# Nanobody substitutions at the surface of a DUF721 protein

The target is a DUF721 domain-containing protein from Desulfobacterales, and the sequence used may cover just one domain of it. The binding site is a largely helical surface that mixes nonpolar and polar side chains.

Target sequence: MDHIKSIVQDVLKKYSAANKSDIFEICNIWESVVGKTIAQDSRPWKLKGNALEVRVSNASWTQQLTFLKADIIQKLNDRIGEKSIENIRFSVGHIPESS

Starting nanobody (VHH): QVQLVESGGGLVQAGGSLRLSCAVSGRTSSINVVGWFRQAPGKEREFVAGITWTGGTTYVADSAKGRFTISRDNAKNSVYLQMDSLKPEDTALYYCAASLDLVQLRQPRPEGYDYWGQGTQVTVSS

Predicted structure:
Amino acid sequence: MDHIKSIVQDVLKKYSAANKSDIFEICNIWESVVGKTIAQDSRPWKLKGNALEVRVSNASWTQQLTFLKADIIQKLNDRIGEKSIENIRFSVGHIPESS
Amino acid sequence: QVQLVESGGGLVQAGGSLRLSCAVSGRTSSINVVGWFRQAPGKEREFVAGITWTGGTTYVADSAKGRFTISRDNAKNSVYLQMDSLKPEDTALYYCAASLDLVQLRQPRPEGYDYWGQGTQVTVSS
């Protein structure tokens, strides 16, 4: 019993640590970077190399955020403290309310 | 937390030019957009031009397009509005304002700007 419970807890801890990627930090600062209005309809969801993938609620946001892409990248990198993001790609999709 | 101080207003003849300055101080890292608004007597406050604080992307209202240019000097934490070919209808109290929300660059509303200066008067005589 205790051995199995300990093994399960170790696996969950490693899985949780593997999910603490740069994307988690970017999600935490996203609203401070783009502001409340944009953050309600957009969400960073994956960092693939130096490209940030951002979900938006509709195609109108894709157009607006593409216009602001360079500003967003610069502010994200300033907050992160290093130049780790070089591009943003947008896709229209569901915006999870709390995840 | 953020202070905005306008300067450069005054009296100018139609066809002339003025440059307005907005000194931005305090916690500037939270600012996303700095914009110029104006209010003529008996009218509502209207957007003139805006610039993103970090990247310097600009947007100018149709009434000012081709005549007014907005710019930023990073070293001085200042935003400028160069106003050329001035007309009597440009007469107004001009305000500098800052917003925490990037949407206010292209969808500006006075209610979406969080910090305001006290304004500088521009008077254009015919």
């Amino acid at each position: 019993m205790d051995h199995i419970k300990s093994i399960v807890q170790d696996v969950l801890k490693k899985y949780s640590a593997a999910n603490k990627s740069d994307i988690f930090e970017i999600c935490n600062i996203w609203e401070s970077v783009v502001g409340k209005t944009i953050a309600q309809d957009s969400r960073p969801w994956k960092l693939k190399g130096n490209a940030l993938e951002v979900r938006v609620s509709n195609a109108s946001w894709t157009q607006q955020l593409t216009f602001l892409k360079a500003d967003i990248i610069q502010k994200l990198n300033d907050r992160i403290g290093e130049k780790s993001i070089e591009n943003i790609r947008f896709s229209v999709g569901h915006i999870p309310e709390s995840s | 937390q953020v202070q905005l101080v306008e300067s450069g207003g005054g009296l100018v003849q139609a066809g002339g030019s003025l440059r307005l300055s907005c000194a931005v101080s305090g916690r500037t890292s939270s600012i996303n957009v700095v914009g110029w608004f104006r209010q003529a007597p008996g009218k509502e406050r209207e957007f003139v031009a805006g610039i993103t604080w970090t990247g310097g992307t600009t947007y100018v209202a149709d009434s000012a397009k081709g005549r007014f240019t907005i710019s930023r000097d990073n070293a001085k934490n200042s935003v400028y509005l160069q106003m050329d070919s001035l007309k009597p209808e440009d007469t107004a109290l001009y305000y500098c304002a800052a917003s925490l929300d990037l949407v206010q660059l292209r969808q500006p509303r006075p209610e979406g700007y969080d910090y305001w200066g006290q304004g500088t008067q521009v008077t254009v005589s015919s």

Residues are numbered sequentially along each chain, not by an antibody scheme. Nothing here was assayed: all structures and effects on binding are model predictions.

In the starting complex, the nanobody's CDR3 meets target residues V34, G35, T37, I38, W61, F67 and L68. CDR2 lies against target F67, D71 and Q74, and CDR1 reaches target V33 and K75. Substitutions are always in the nanobody, and each variant is built on, and compared with, the best design so far.

## L102R

L102R, in CDR3, is predicted to impair binding severely. The original leucine rests against target V34 and L68 and forms a backbone-to-backbone hydrogen bond with V34. With arginine, the complex cannot be modelled reliably, so its new contacts are unknown. A long, charged side chain is probably a poor match for this nonpolar patch. The starting design is retained.

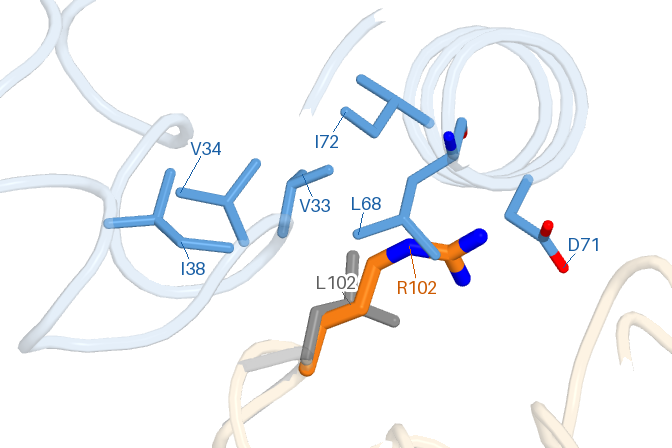
L102R laid onto the earlier design's pose near target V34, I38, L68 and I72, with the old side chain gray, the new one orange and target residues blue. The close-ups each come from a single predicted structure, whose polar contacts are dashed; the description keeps to bonds found in a majority of the models.

## R106I

With R106I in CDR3, predicted binding is stronger. Arginine lies against target F67, whereas isoleucine contacts both F67 and Q64. Nanobody L102 also gains contact with target I38. A compact hydrocarbon side chain appears to fit beside the aromatic ring better than a flexible, charged one. This variant becomes the best design so far.

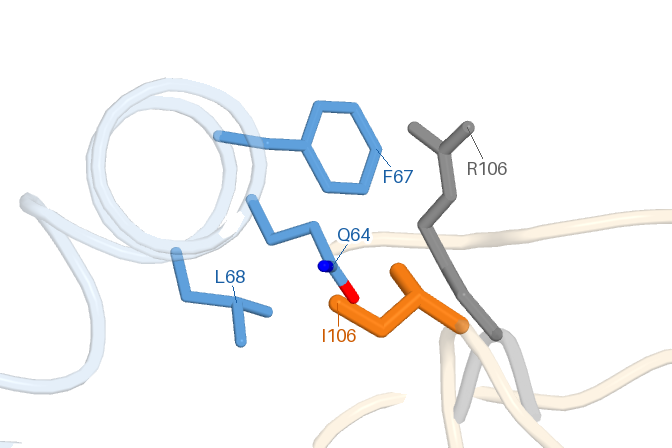
R106I beside target Q64, F67 and L68.

## L105Y

The CDR3 variant L105Y is expected to be a much weaker binder. Leucine only grazes target F67 and L68, yet tyrosine leaves the nanobody without a dependable modelled position. Such light contacts do not explain the loss, though the larger ring may crowd the interface or alter the loop. L105 stays.

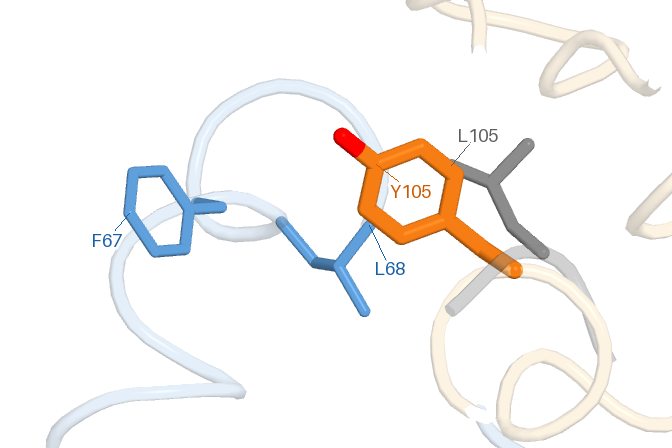
L105Y near target F67 and L68.

## N32V and T54E

Combining N32V in CDR1 with T54E in CDR2 leaves predicted binding about the same. Asparagine hydrogen-bonds to target K75 and the V33 backbone, while valine merely brushes K75. Glutamate loosens the contact that threonine makes with target Q74 and K75, forming no salt bridge with the lysine.

Elsewhere, nanobody D101 loses its contact with target G35 and its bond to the T37 backbone, and nanobody L102 loses its backbone bond to V34. New contacts, from nanobody Y59 to target F67 and nanobody I106 to target L68, may compensate. Neither substitution is kept.

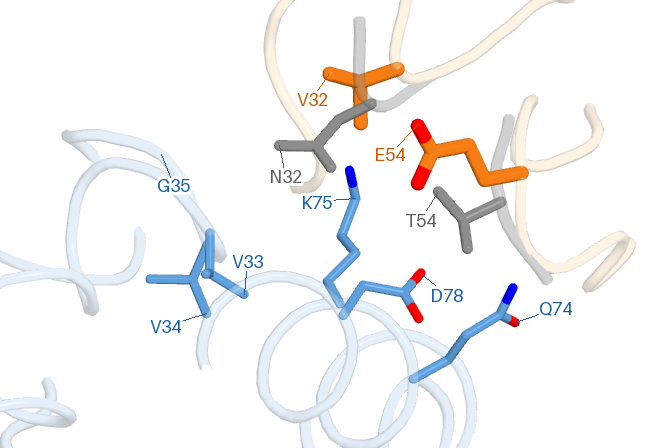
N32V and T54E with target V33, V34, Q74 and K75.

## T58Q and L102T

T58Q in CDR2 and L102T in CDR3 are together predicted to weaken binding greatly. Position 58 skims target F67 with either side chain. L102 in the best design so far touches target V34, I38, L68 and I72; threonine keeps only L68 and a hydrogen bond to the V34 backbone. Nanobody T54 gains a bond to target D71, but nanobody G55 and N32 lose theirs to D71 and the V33 backbone, respectively.

The smaller, more polar residue at 102 is the likelier cause, although the pairing prevents a firm assignment. Both substitutions are dropped.

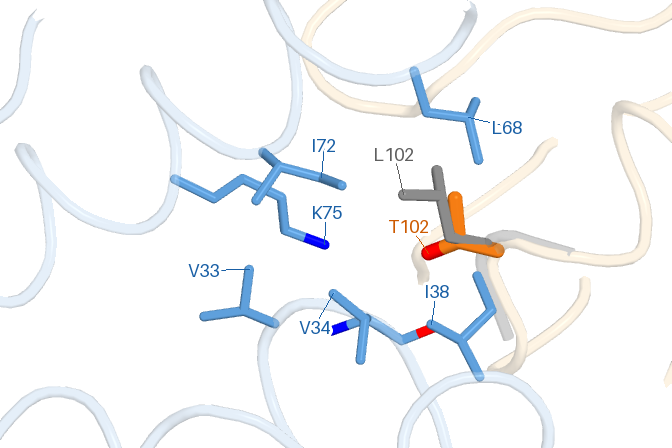
L102T among target V34, I38, L68 and I72.

## L102I

L102I is predicted to impair binding. Isoleucine still meets target V34 and L68, but gives up I38, I72 and the backbone bond to V34. Nanobody D101 and N32 also lose bonds to the target backbone, while nanobody I106 picks up target L68. The two isomers are similarly hydrophobic, so shape probably matters: branching next to the backbone may limit isoleucine's reach and shift the loop. Leucine is retained.

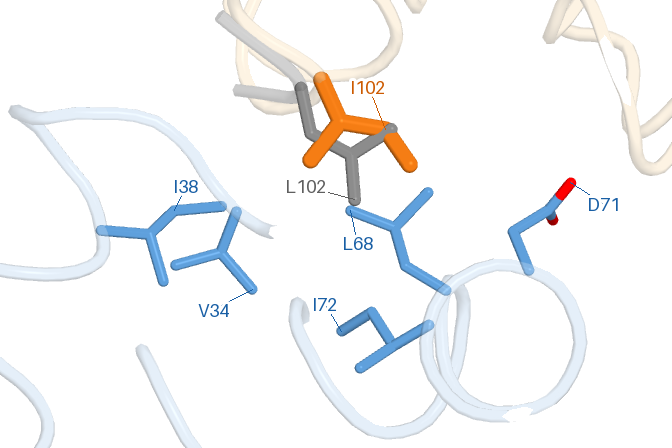
L102I with target V34, I38, L68 and I72.

## T54I

Predicted binding is essentially unchanged by T54I in CDR2. Threonine lies against target Q74 and K75, and isoleucine against Q74 alone. Extra hydrocarbon seems to offer little beside these polar residues, and the substitution is not carried forward.

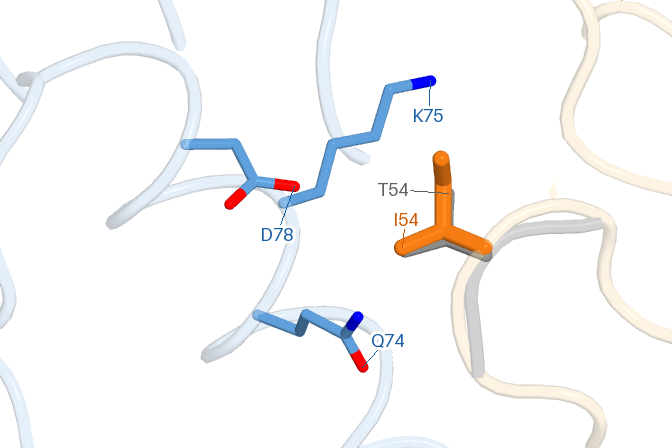
T54I next to target Q74, K75 and D78.

## G56I and V103I

G56I in CDR2, paired with V103I in CDR3, is predicted to improve binding. Glycine has only a glancing contact with target D71, whereas isoleucine covers A70, D71 and Q74. At 103, isoleucine meets the same target residues as valine: T37, I38 and W61. A hydrogen bond to target D71 from nanobody T54 replaces the one from the G55 backbone.

The added surface at 56 is a plausible source of the gain, but a snugger fit at 103 could also contribute, and neither is tested alone. Both enter the best design so far.

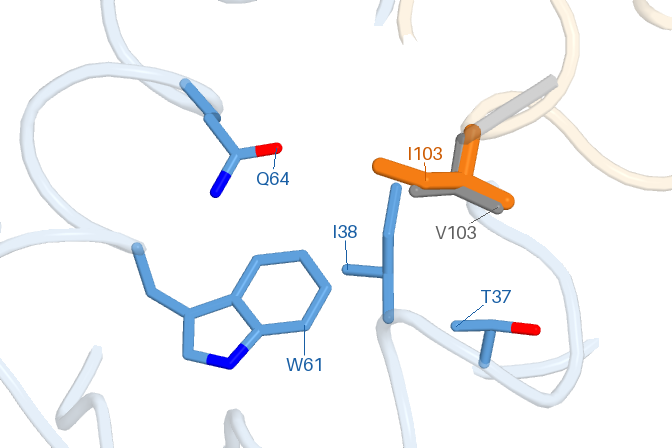
V103I against target T37, I38 and W61.

## L102Q

Predicted binding is far weaker with L102Q. Glutamine preserves the backbone bond and contact with target V34 but loses I38, L68 and I72. The backbone bond thus seems insufficient without leucine's nonpolar packing, and an amide is costly to bury among hydrocarbon side chains. The variant is discarded.

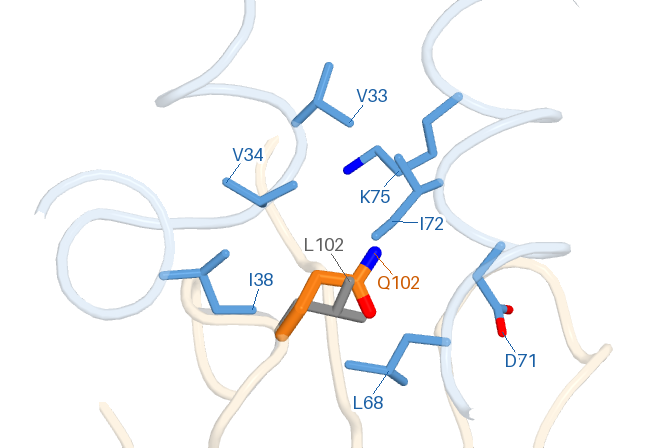
L102Q near target V34, I38, L68 and I72.

## I31E and I106R

The variant carrying I31E in CDR1 and I106R in CDR3 is expected to be a weaker binder. Either residue at 31 makes only marginal contact with target K75. Restoring arginine at 106 keeps target F67 but loses Q64. Nanobody Q107 also loses a hydrogen bond to target Q64, and nanobody L102 its contact with I38. In exchange, nanobody I103 reaches target Q64 and the nanobody S29 backbone bonds to K75.

The result agrees with the earlier preference for isoleucine at 106, though I31E may contribute. Neither is adopted.

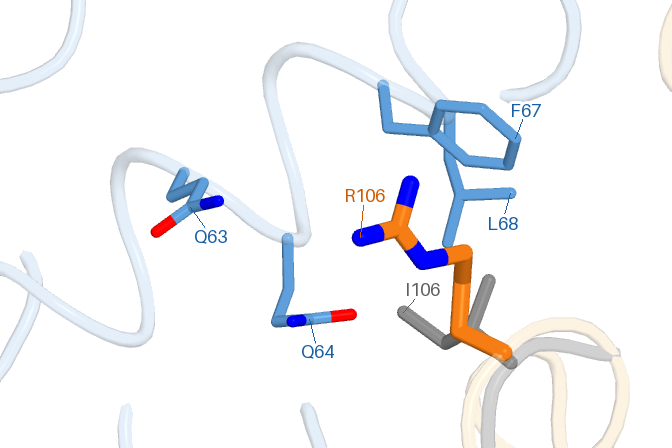
I106R beside target Q64, F67 and L68.

## S29D and N32A

S29D and N32A, both in CDR1, have little combined effect on predicted binding. Neither serine nor aspartate at 29 contacts the target consistently. Alanine at 32 gives up the hydrogen bonds to target V33 and K75, and nanobody L102 loses target I38. As with the valine-containing variant, this suggests that the asparagine's bonds add little net benefit. The best design so far is unchanged.

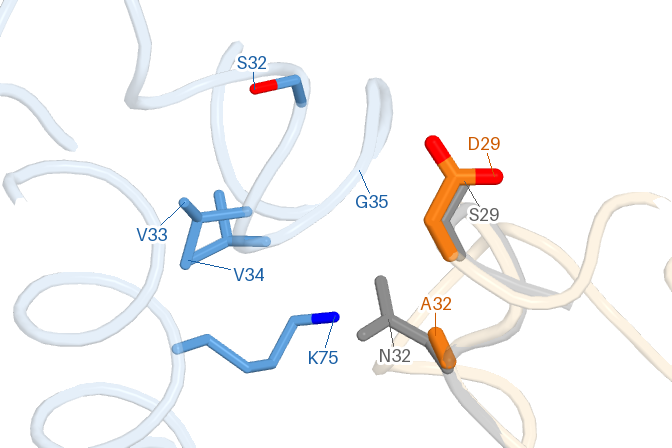
S29D and N32A with target V33, V34 and K75.

## S29E

S29E alone is predicted to be roughly neutral. Serine has no persistent partner, and the longer glutamate just reaches target K75 without forming a salt bridge. The charge probably remains in solvent, and serine is kept.

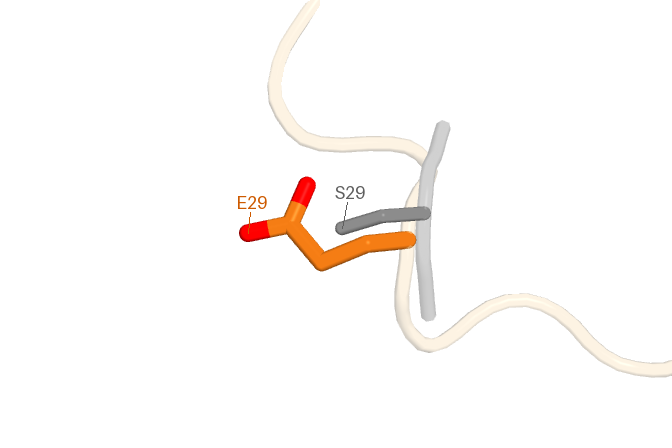
S29E, with no target residue close enough to be drawn.

## N32L

N32L is predicted to strengthen binding. Leucine trades asparagine's hydrogen bonds to target V33 and K75 for nonpolar contact with V33 and V34. The nanobody S29 backbone now bonds to target K75. Leucine apparently has the length to reach the two valines, which alanine and valine at this position do not. This variant is the new best design so far.

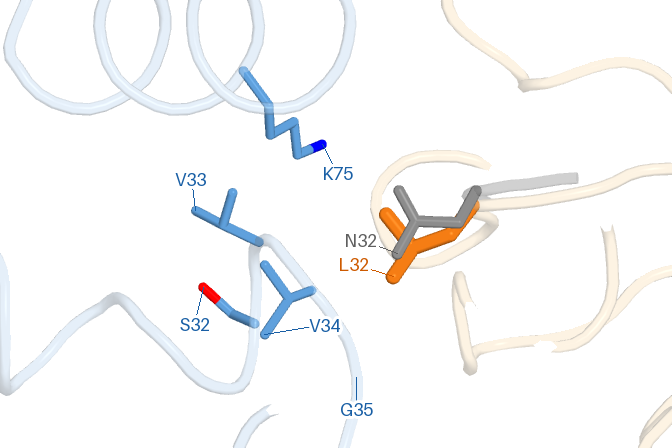
N32L alongside target V33, V34 and K75.

## L102N

With L102N, the nanobody is expected to be a weaker binder. Asparagine holds the backbone bond to target V34 and touches V34 and L68, but not I38 or I72. Its shape resembles leucine's, which may explain why the predicted penalty is milder than for glutamine, although the two are compared on different backgrounds. L102 remains.

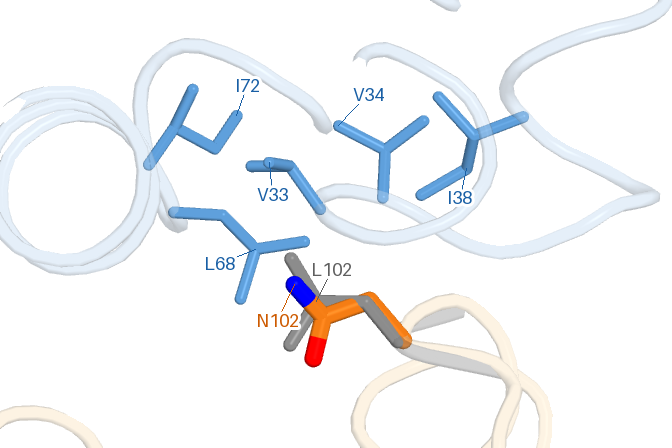
L102N among target V34, I38, L68 and I72.

## I106L

I106L makes no appreciable difference to predicted binding. Leucine keeps isoleucine's contacts with target Q64 and F67 and adds L68. Unlike position 102, this one appears to accept either branching pattern. Isoleucine stays in place.

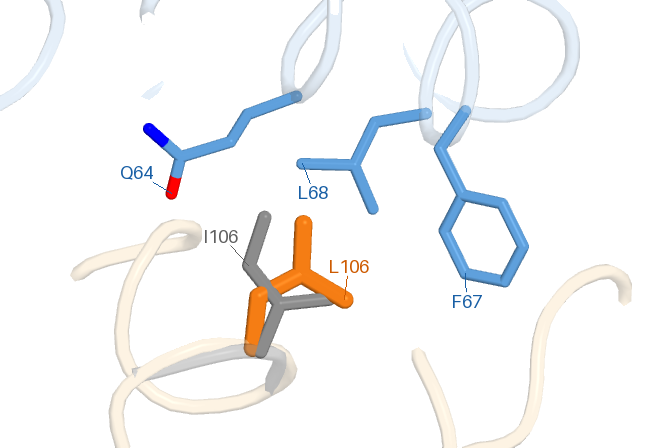
I106L with target Q64, F67 and L68.

## L32D

L32D is predicted to weaken binding. Aspartate forms a salt bridge with target K75, but leucine's contacts with V33 and V34 disappear, as does the bond from the nanobody S29 backbone to K75. A surface ion pair competes with water and probably cannot repay those losses. Leucine is kept.

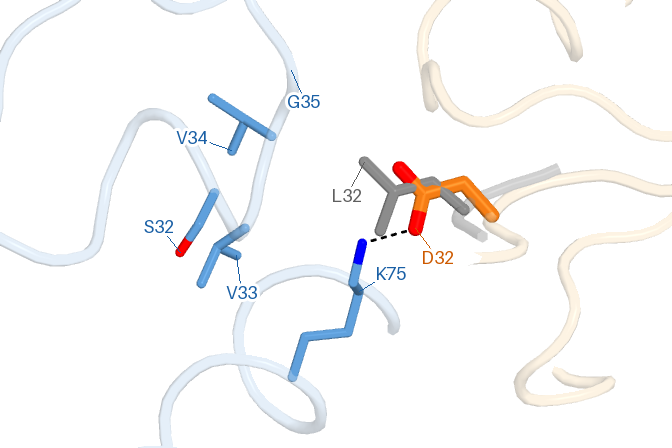
L32D near target V33, V34 and K75.

## The resulting design and what the target favors

The best design overall carries N32L, G56I, V103I and R106I. Its interface is modelled with confidence, and it is expected to be a much stronger binder than the starting nanobody.

Final sequence: QVQLVESGGGLVQAGGSLRLSCAVSGRTSSILVVGWFRQAPGKEREFVAGITWTGITTYVADSAKGRFTISRDNAKNSVYLQMDSLKPEDTALYYCAASLDLIQLIQPRPEGYDYWGQGTQVTVSS

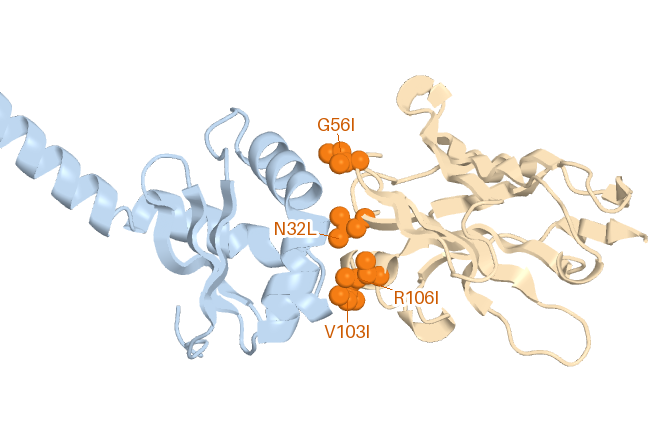
The whole final complex, with the target pale blue, the nanobody pale orange and side chains that differ from the start as orange spheres.

The predictions favor well-fitted aliphatic side chains. Nanobody position 102 is the most demanding of those explored: leucine spans target V34, I38, L68 and I72, and every replacement tried falls short. Position 32 favors leucine against target V33 and V34, and position 106 takes isoleucine or leucine against target Q64 and F67. Isoleucines at 56 and 103 are favored as a pair, the first over target A70, D71 and Q74 and the second against T37, I38 and W61.

Polar contacts surround this core. Nanobody T52, T54 and T57 hydrogen-bond to target D71, nanobody D101 to target T37, and nanobody Q107 to target Q64. Of these, only T54 is varied, and like position 29 it appears tolerant.

The predictions argue against polar, charged or β-branched residues at 102, tyrosine at 105 and arginine at 106. Acidic residues near target K75 bring no predicted gain, and at position 32 a salt bridge is a poor trade for nonpolar contact.